The target was a bacterial protein containing a DUF4387 domain. Its binding site combined aromatic and small hydrophobic side chains on helices with neighbouring strands, loops and the end of the chain.

Target sequence: MATATQPLTAFAKVIRSKNSGPFELTFDVMFDEDAPYLFVKRSGVINVENVAAAYSIMASDVLVCTAFDAARAFKITIKRPVSSGDLMDRDVYGCQQHVPLTRLQIPA

The binder was a nanobody, starting from this sequence: QLQLVESGGGLVQAGGSMRLSCAASGTDIVVVMGWHRQAPGKQRELVAKILVRSTEYDDSVKGRFTISRDNTKNTVYLQMNSLKVEDTAVYYCAAIGVESIESWYWGQGTQVTVSS

This is the structural model for those sequences.
């Protein structure tokens, strides 16, 4: 039985984030091939519970967690952990807030 | 279902090189391919594996072995350079598919013998 895991970045082509409202972040997880996309999808690792745990938020704060087969992509929207423009926000463009997603572990 | 067929094993002198090949065929979609080996009296151990965007090697073979993959043929290769007597083992091709997320498919194995 394989106990080894690989981070999401071993499969995804692009993982990025953007502000989608004053208190919302949206993440895109995009794949350029069917095989890695279907493998990650079937693994079930991208789900509300794991996203909530990765960001230390409640499951109810995960507003969207949806696969789009035609685009080979997942879209994830969460309530923002730190208000946009907060002085403690060190990711001014929102482009580094996807890092917890990059660490999700896929059995492989 | 995947069927894995290895080729390329045999006898080689220490310091030499050898290339193993493995072709996968069947209905499952191949995601991971790799090589494991089992030396006499030892347990089977991972040698190298290759995913879409990463490779992993056992520390004992880093810098000497290179894994590569031709996705159009579902074929994986193991280039083994600077071979040592301790590399002597049966080498097994292995694969993980979309339908087999938590377990490997295995080939029959090919003997590699490194003589001093």
């Amino acid at each position: 039985m394989a106990t080894a895991t690989q981070p999401l970045t071993a499969f995804a082509k692009v993982i990025r984030s953007k502000n989608s409202g004053p208190f919302e972040l949206t993440f895109d997880v995009m794949f350029d091939e069917d095989a890695p996309y279907l493998f990650v999808k079937r693994s079930g690792v991208i789900n509300v519970e794991n996203v909530a745990a990765a960001y230390s938020i409640m499951a109810s704060d995960v507003l969207v967690c949806t696969a789009f087969d035609a685009a080979r992509a997942f879209k994830i929207t969460i309530k923002r952990p730190v208000s946009s423009g907060d002085l403690m926000d060190r990711d001014v463009y929102g482009c580094q807030q996807h890092v917890p997603l990059t660490r999700l572990q896929i059995p492989a | 279902q995947l069927q894995l067929v290895e080729s390329g094993g045999g006898l080689v002198q220490a310091g030499g090189s050898m290339r193993l090949s493995c072709a996968a065929s069947g209905t499952d979609i191949v995601v991971v391919m790799g090589w494991h080996r089992q030396a006499p009296g030892k347990q089977r151990e991972l040698v190298a594996k290759i995913l879409v965007r990463s490779t992993e090697y056992d520390d004992s073979v880093k810098g000497r072995f290179t894994i590569s993959r031709d996705n159009t043929k579902n074929t994986v290769y193991l280039q083994m350079n600077s071979l040592k007597v301790e590399d002597t083992a049966v080498y097994y091709c292995a694969a993980i598919g979309v339908e087999s997320i938590e377990s490997w498919y295995w080939g029959q194995g090919t003997q590699v013998t490194v003589s001093s």

Every structure and binding outcome here was computed, and none was measured. Residues are numbered sequentially along each chain, without an antibody numbering scheme. Each mutant was made from the best binder so far, called the template, and compared with it.

## Tyrosine at 51

After the mutation of leucine 51 to tyrosine, predicted affinity was lower. In the binder's CDR2 loop, Leu51 had rested against target Gln6 and Phe11. The mutant had no reliable pose, but a bulky ring may have fitted poorly there.

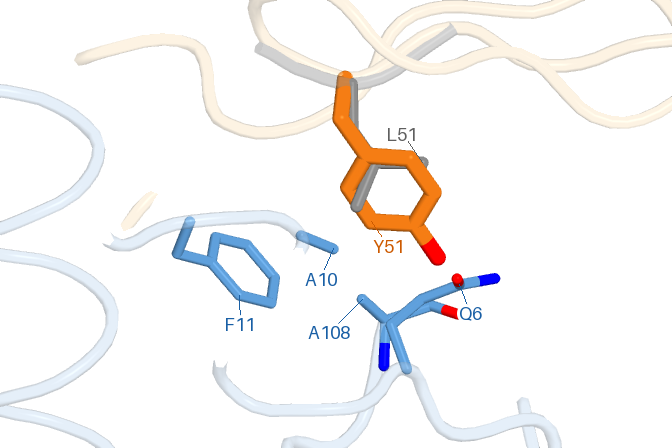
Leucine 51 to tyrosine, overlaid on the template pose, with the old side chain gray, the new one orange, and target Gln6, Ala10, Phe11 and Ala108 blue. In every panel, a dashed line is a polar contact in that particular model; the text follows the consensus of the predictions, so the two can differ.

## Glutamine at 53, leucine at 101

With arginine 53 changed to glutamine and isoleucine 101 to leucine, the binder was predicted to underperform the template. Arg53 in CDR2 had hydrogen-bonded to the target backbone at Ala10 and Ala12, while Ile101 in CDR3 lay against target Phe39, Arg42 and Ser43. The mutant could not be placed confidently, and neither mutation could be blamed alone.

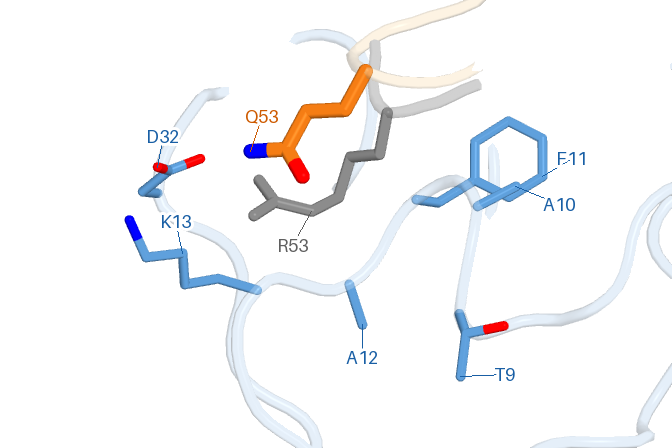
Arginine 53 to glutamine, overlaid on the template pose near target Ala10, Ala12 and Lys13.

## Threonine at 102

The affinity prediction for glutamate 102 to threonine showed little departure from the template. This CDR3 position went from having no stable contact to touching target Pro107, apparently to little effect, and the mutation was not kept.

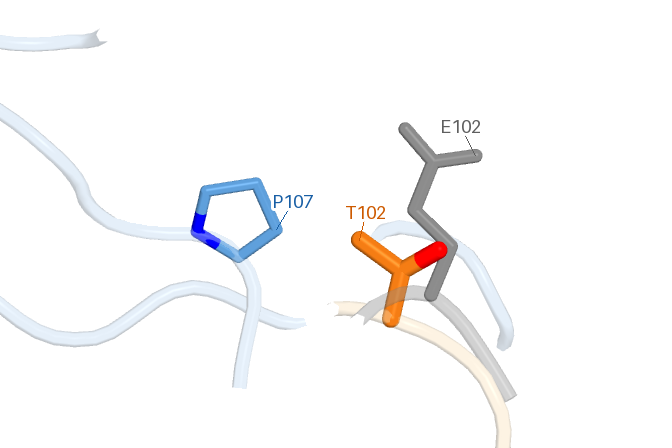
Glutamate 102 to threonine, beside target Pro107.

## Tyrosine at 96

Changing isoleucine 96 to tyrosine was expected to disfavour binding. Ile96 in CDR3 had nestled against target Phe39 and Ala108. No dependable pose emerged for the mutant, perhaps because that space could not accommodate a rigid ring.

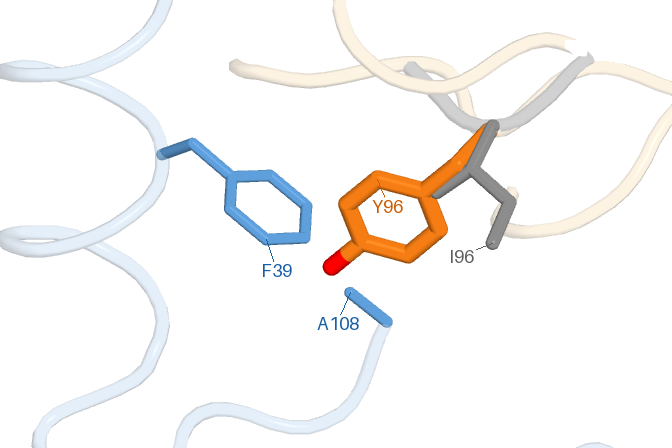
Isoleucine 96 to tyrosine, overlaid on the template pose near target Phe39 and Ala108.

## Serine at 51

Mutating leucine 51 to serine weakened predicted binding. The pose was uncertain, but a short, polar serine probably could not replace leucine's hydrophobic surface against target Gln6 and Phe11.

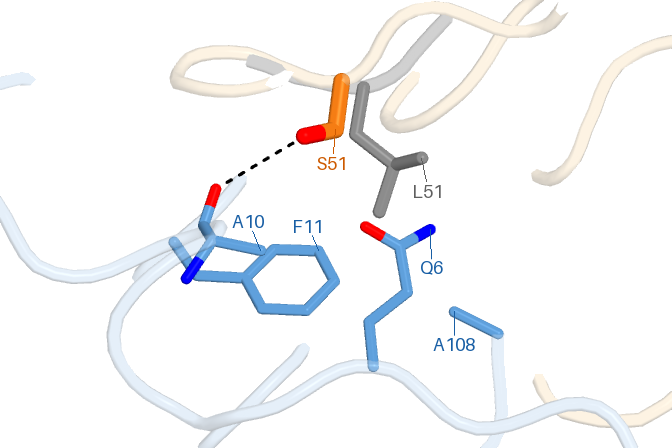
Leucine 51 to serine, near target Gln6, Ala10 and Phe11.

## Glycine at 51

After the change of leucine 51 to glycine, computed affinity fell. Glycine left no side chain to meet target Gln6 and Phe11, and the complex could not be modelled reliably. Together with tyrosine and serine, this suggested a preference for a medium-sized hydrophobic residue.

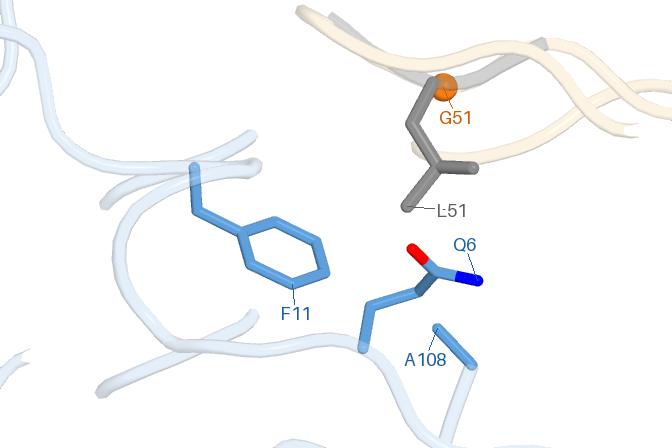
Leucine 51 to glycine, near target Gln6, Phe11 and Ala108.

## Leucine at 96

With isoleucine 96 changed to leucine, the binder was predicted to outbind the template. Leu96 kept the contacts with target Phe39 and Ala108, and binder Val98 gained one with target Ala35. Moving the side chain's branch one carbon away from the backbone may have let CDR3 settle more comfortably. This mutant became the template.

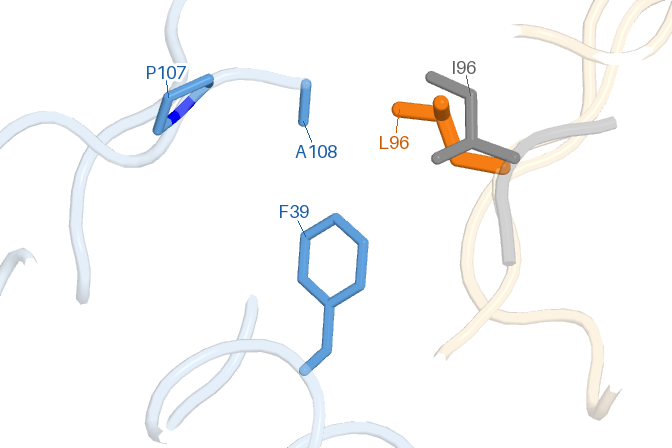
Isoleucine 96 to leucine, beside target Phe39, Pro107 and Ala108.

## Tryptophan at 52, histidine at 98

The affinity prediction for valine 52 to tryptophan plus valine 98 to histidine was a steep decline. Val52 in CDR2 had touched target Pro36. Val98 in CDR3 had met target Ala35 and Leu38, with a backbone hydrogen bond to target Arg42. Either ring might have crowded a spot suited to compact valine, though there was no trustworthy pose to check.

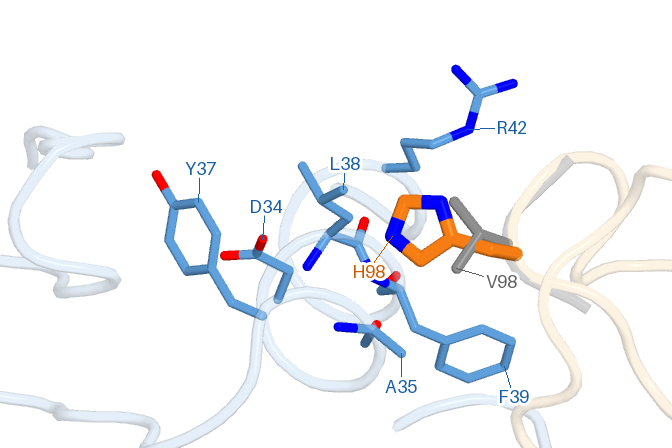
Valine 98 to histidine, overlaid on the template pose near target Ala35, Leu38, Phe39 and Arg42.

## Methionine at 52

In the valine 52 to methionine mutant, the modelled interaction was disfavoured. Its placement was unresolved, but a long, flexible side chain may have sat less neatly on target Pro36 than valine had.

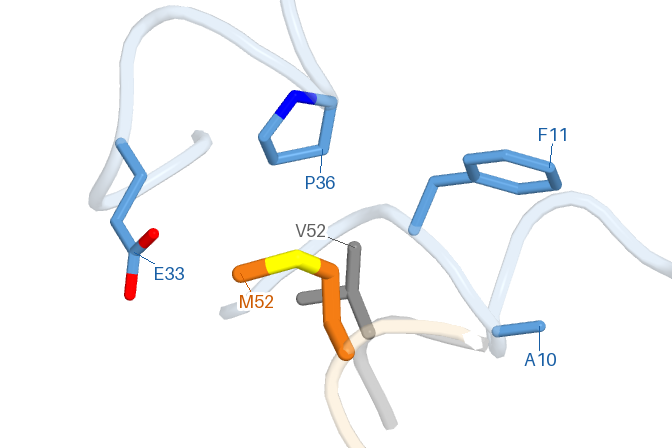
Valine 52 to methionine, near target Phe11 and Pro36.

## Methionine at 104

Mutating tryptophan 104 to methionine greatly weakened predicted binding. Trp104 in CDR3 had only grazed target Ala108, and the mutant gave no reliable pose, so contacts did not explain the size of the loss. The large ring may have supported the loop itself.

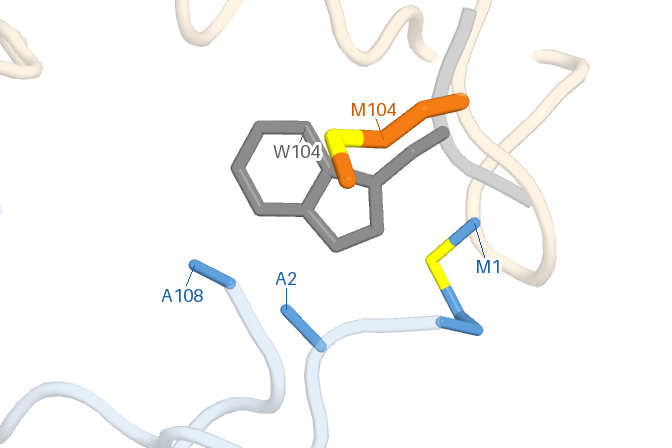
Tryptophan 104 to methionine, near target Met1, Ala2 and Ala108.

## Threonine at 49

After the mutation of lysine 49 to threonine, predicted affinity was lower. Lys49 in CDR2 had hydrogen-bonded to the backbone of Ala108, the target's last residue. The new pose was uncertain, but threonine was probably too short to bridge that gap.

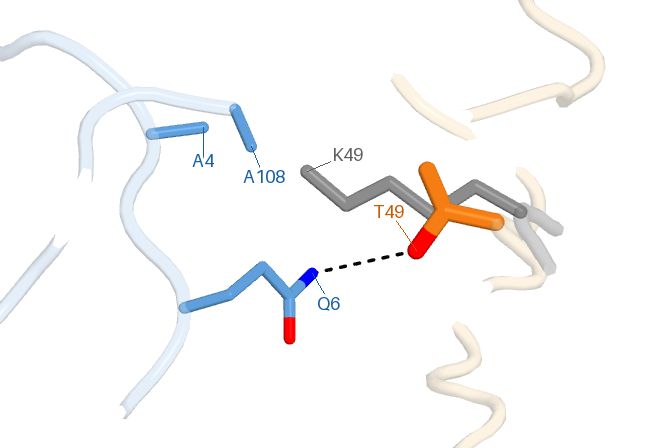
Lysine 49 to threonine, near target Ala4, Gln6 and Ala108.

## Lysine at 96, arginine at 102

With leucine 96 changed to lysine and glutamate 102 to arginine, the binder was expected to outbind the template. Lys96 still leaned on target Phe39 and Ala108, presumably through the hydrocarbon part of its side chain. Where Glu102 had lacked a steady partner, Arg102 hydrogen-bonded to the backbone of target Ser43. Binder Arg53 also gained contact with target Phe11.

Neither mutation was tested alone, so the credit could not be divided. Both were carried forward in the new template.

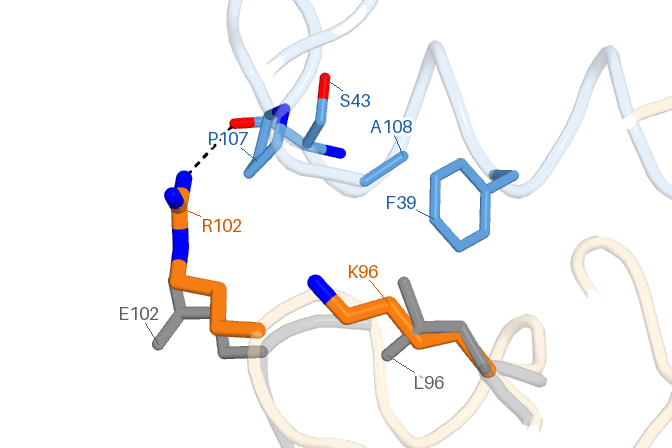
Leucine 96 to lysine and glutamate 102 to arginine, with target Phe39, Ser43, Pro107 and Ala108.

## Proline at 101

The affinity prediction for isoleucine 101 to proline was about level with the template. Proline covered the same target residues, Phe39, Arg42 and Ser43. Binder Lys49 gained packing against target Ala108, and binder Lys96 a hydrogen bond to the backbone of target Pro107, but binder Val98 lost its bond to target Arg42. These shifts may have cancelled out, and Ile101 stayed.

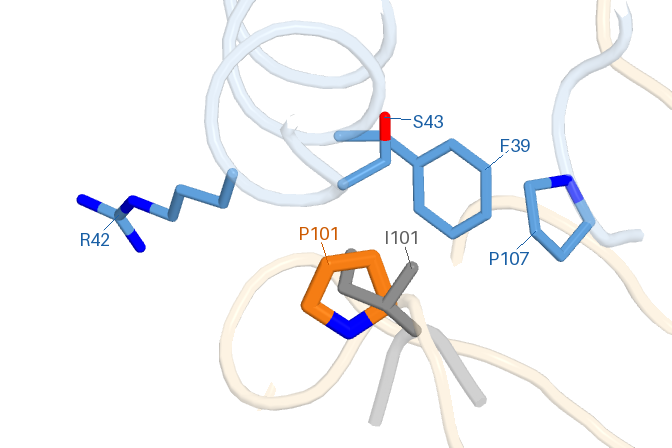
Isoleucine 101 to proline, beside target Phe39, Arg42 and Ser43.

## Glycine at 49

Changing lysine 49 to glycine was predicted to disfavour the interaction. The hydrogen bond to target Ala108 disappeared. Binder Arg53 also lost target Phe11, and binder Val98 traded packing against target Ala35 for Arg42. As with threonine, lysine's reach seemed to be missed.

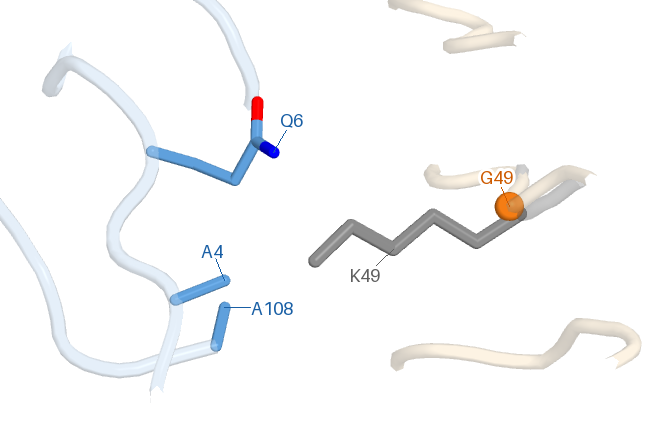
Lysine 49 to glycine, near target Ala4, Gln6 and Ala108.

## Valine at 97, isoleucine at 104

Mutating glycine 97 to valine and tryptophan 104 to isoleucine sharply weakened computed binding. In CDR3, Val97 only brushed target Phe39, as glycine had, while Ile104 lost the faint contact with target Ala108. Binder Lys96 came away from target Phe39, although binder Val52 and Val98 gained packing against target Phe11 and Arg42, respectively. Either mutation could have distorted the loop.

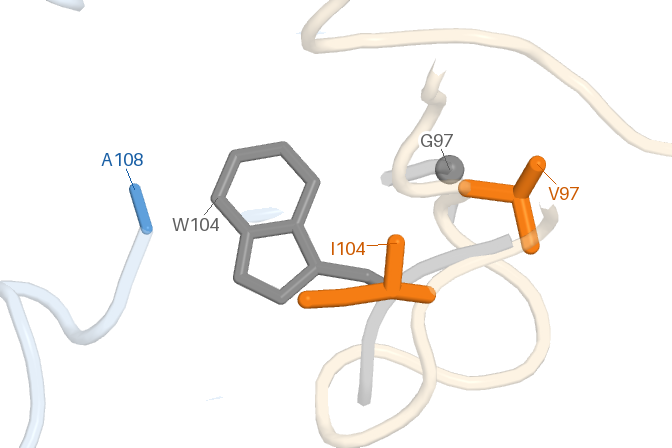
Tryptophan 104 to isoleucine and glycine 97 to valine, with target Ala108.

## Methionines at 53 and 96

After the mutations of arginine 53 to methionine and lysine 96 to methionine, modelled affinity was lower. Met53 kept the backbone hydrogen bond with target Ala10 and the packing against target Ala10 and Phe11. It lost arginine's contact with target Lys13, its hydrogen bond to target Ala12 and its salt bridge with target Asp32.

Met96 preserved lysine's contacts, and binder Arg102 gained one with target Pro107. The lost polar bonds at 53 were therefore the likelier cause, though that mutation was never isolated.

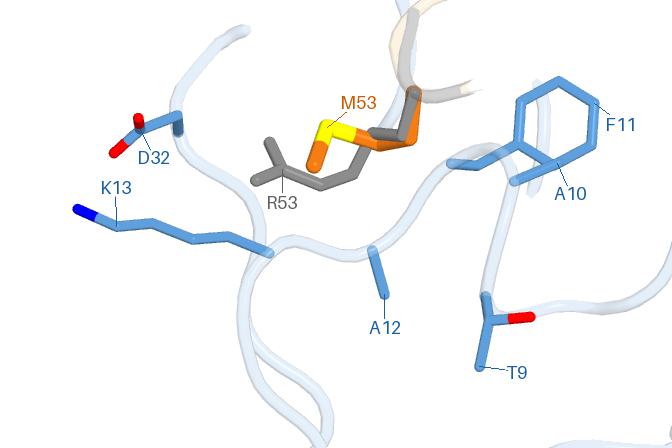
Arginine 53 to methionine, near target Ala10, Phe11, Ala12, Lys13 and Asp32.

## Leucine at 30, isoleucine at 31

With valine 30 changed to leucine and valine 31 to isoleucine, the binder was predicted to fall far short of the template. In CDR1, position 30 lost its light touch on target Ala35, while position 31 added target Pro36 to its partners Phe11, Ala35 and Phe39.

Elsewhere, binder Arg53 lost its backbone bond with target Ala10 and its contact with target Phe11, and binder Lys96 left target Ala108. The extra bulk may have nudged the other loops out of position.

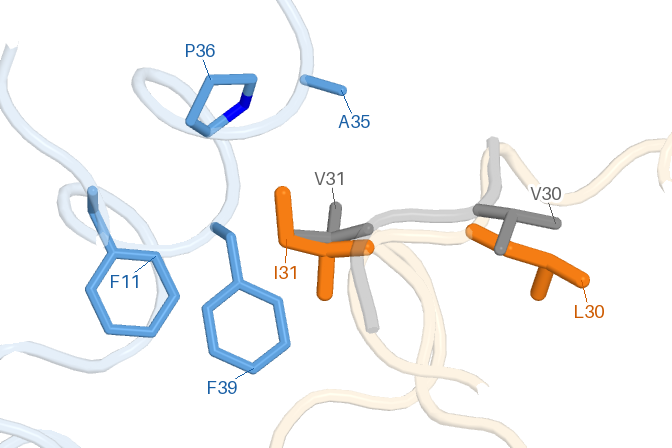
Valine 31 to isoleucine and valine 30 to leucine, with target Phe11, Ala35, Pro36 and Phe39.

## Aspartate at 97

The affinity prediction for glycine 97 to aspartate was a large decline. Gly97 had scarcely met target Phe39, and the mutant could not be placed with confidence, so contacts offered little explanation. As the mutant containing Val97 also suggested, CDR3 may have needed glycine's small size or backbone freedom.

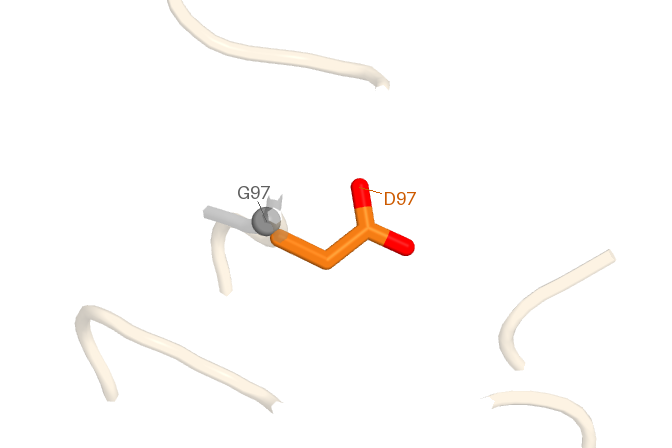
Glycine 97 to aspartate, with no target residue near enough to draw.

## Proline at 52

In the valine 52 to proline mutant, the predicted interaction was strongly favoured. Pro52 kept valine's contact with target Pro36 and added target Phe11. Binder Val32 also reached that phenylalanine, and binder Lys49 now packed against target Ala108. Proline's compact ring often sits well against aromatic side chains, and its rigidity may have steadied CDR2. The mutation was kept.

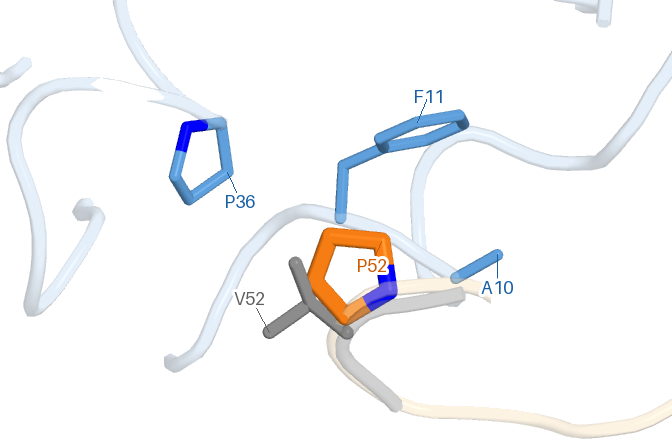
Valine 52 to proline, beside target Ala10, Phe11 and Pro36.

## What the predictions favoured

The best design overall carried Pro52, Lys96 and Arg102, and was predicted to bind far better than the start, with a confidently modelled interface.

Its sequence was: QLQLVESGGGLVQAGGSMRLSCAASGTDIVVVMGWHRQAPGKQRELVAKILPRSTEYDDSVKGRFTISRDNTKNTVYLQMNSLKVEDTAVYYCAAKGVESIRSWYWGQGTQVTVSS

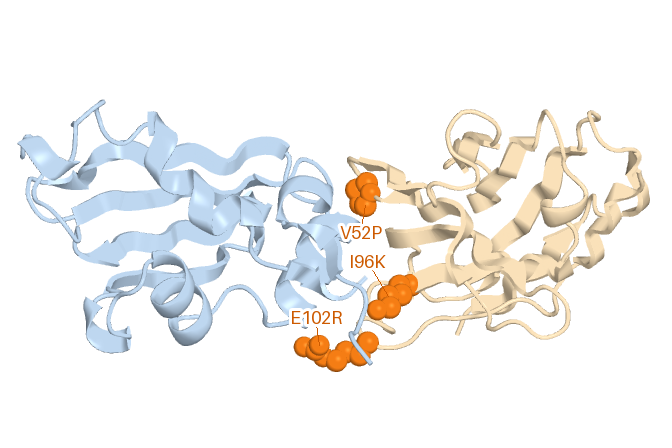
The whole final complex, with the target pale blue, the binder pale orange and the side chains that differ from the start as orange spheres.

The predictions favoured close hydrophobic packing around target Phe11, Pro36 and Phe39. On the binder, that meant medium-sized leucine at 51 and compact proline at 52, alongside the retained valines at 31 and 98. Isoleucine and proline served about equally at 101. Position 96 did best with leucine or, when paired with Arg102, lysine.

Around that core, they favoured long, positively charged binder side chains with specific partners: Lys49 for the backbone of target Ala108, Arg53 for target Asp32, and possibly Arg102 for the backbone of target Ser43. They also favoured keeping binder Gly97 and Trp104, despite their modest contact with the target.

The changes to avoid in the binder were tyrosine at 51 or 96, short side chains at 49 or 51, a long one at 52, and added bulk at 30 and 31 together.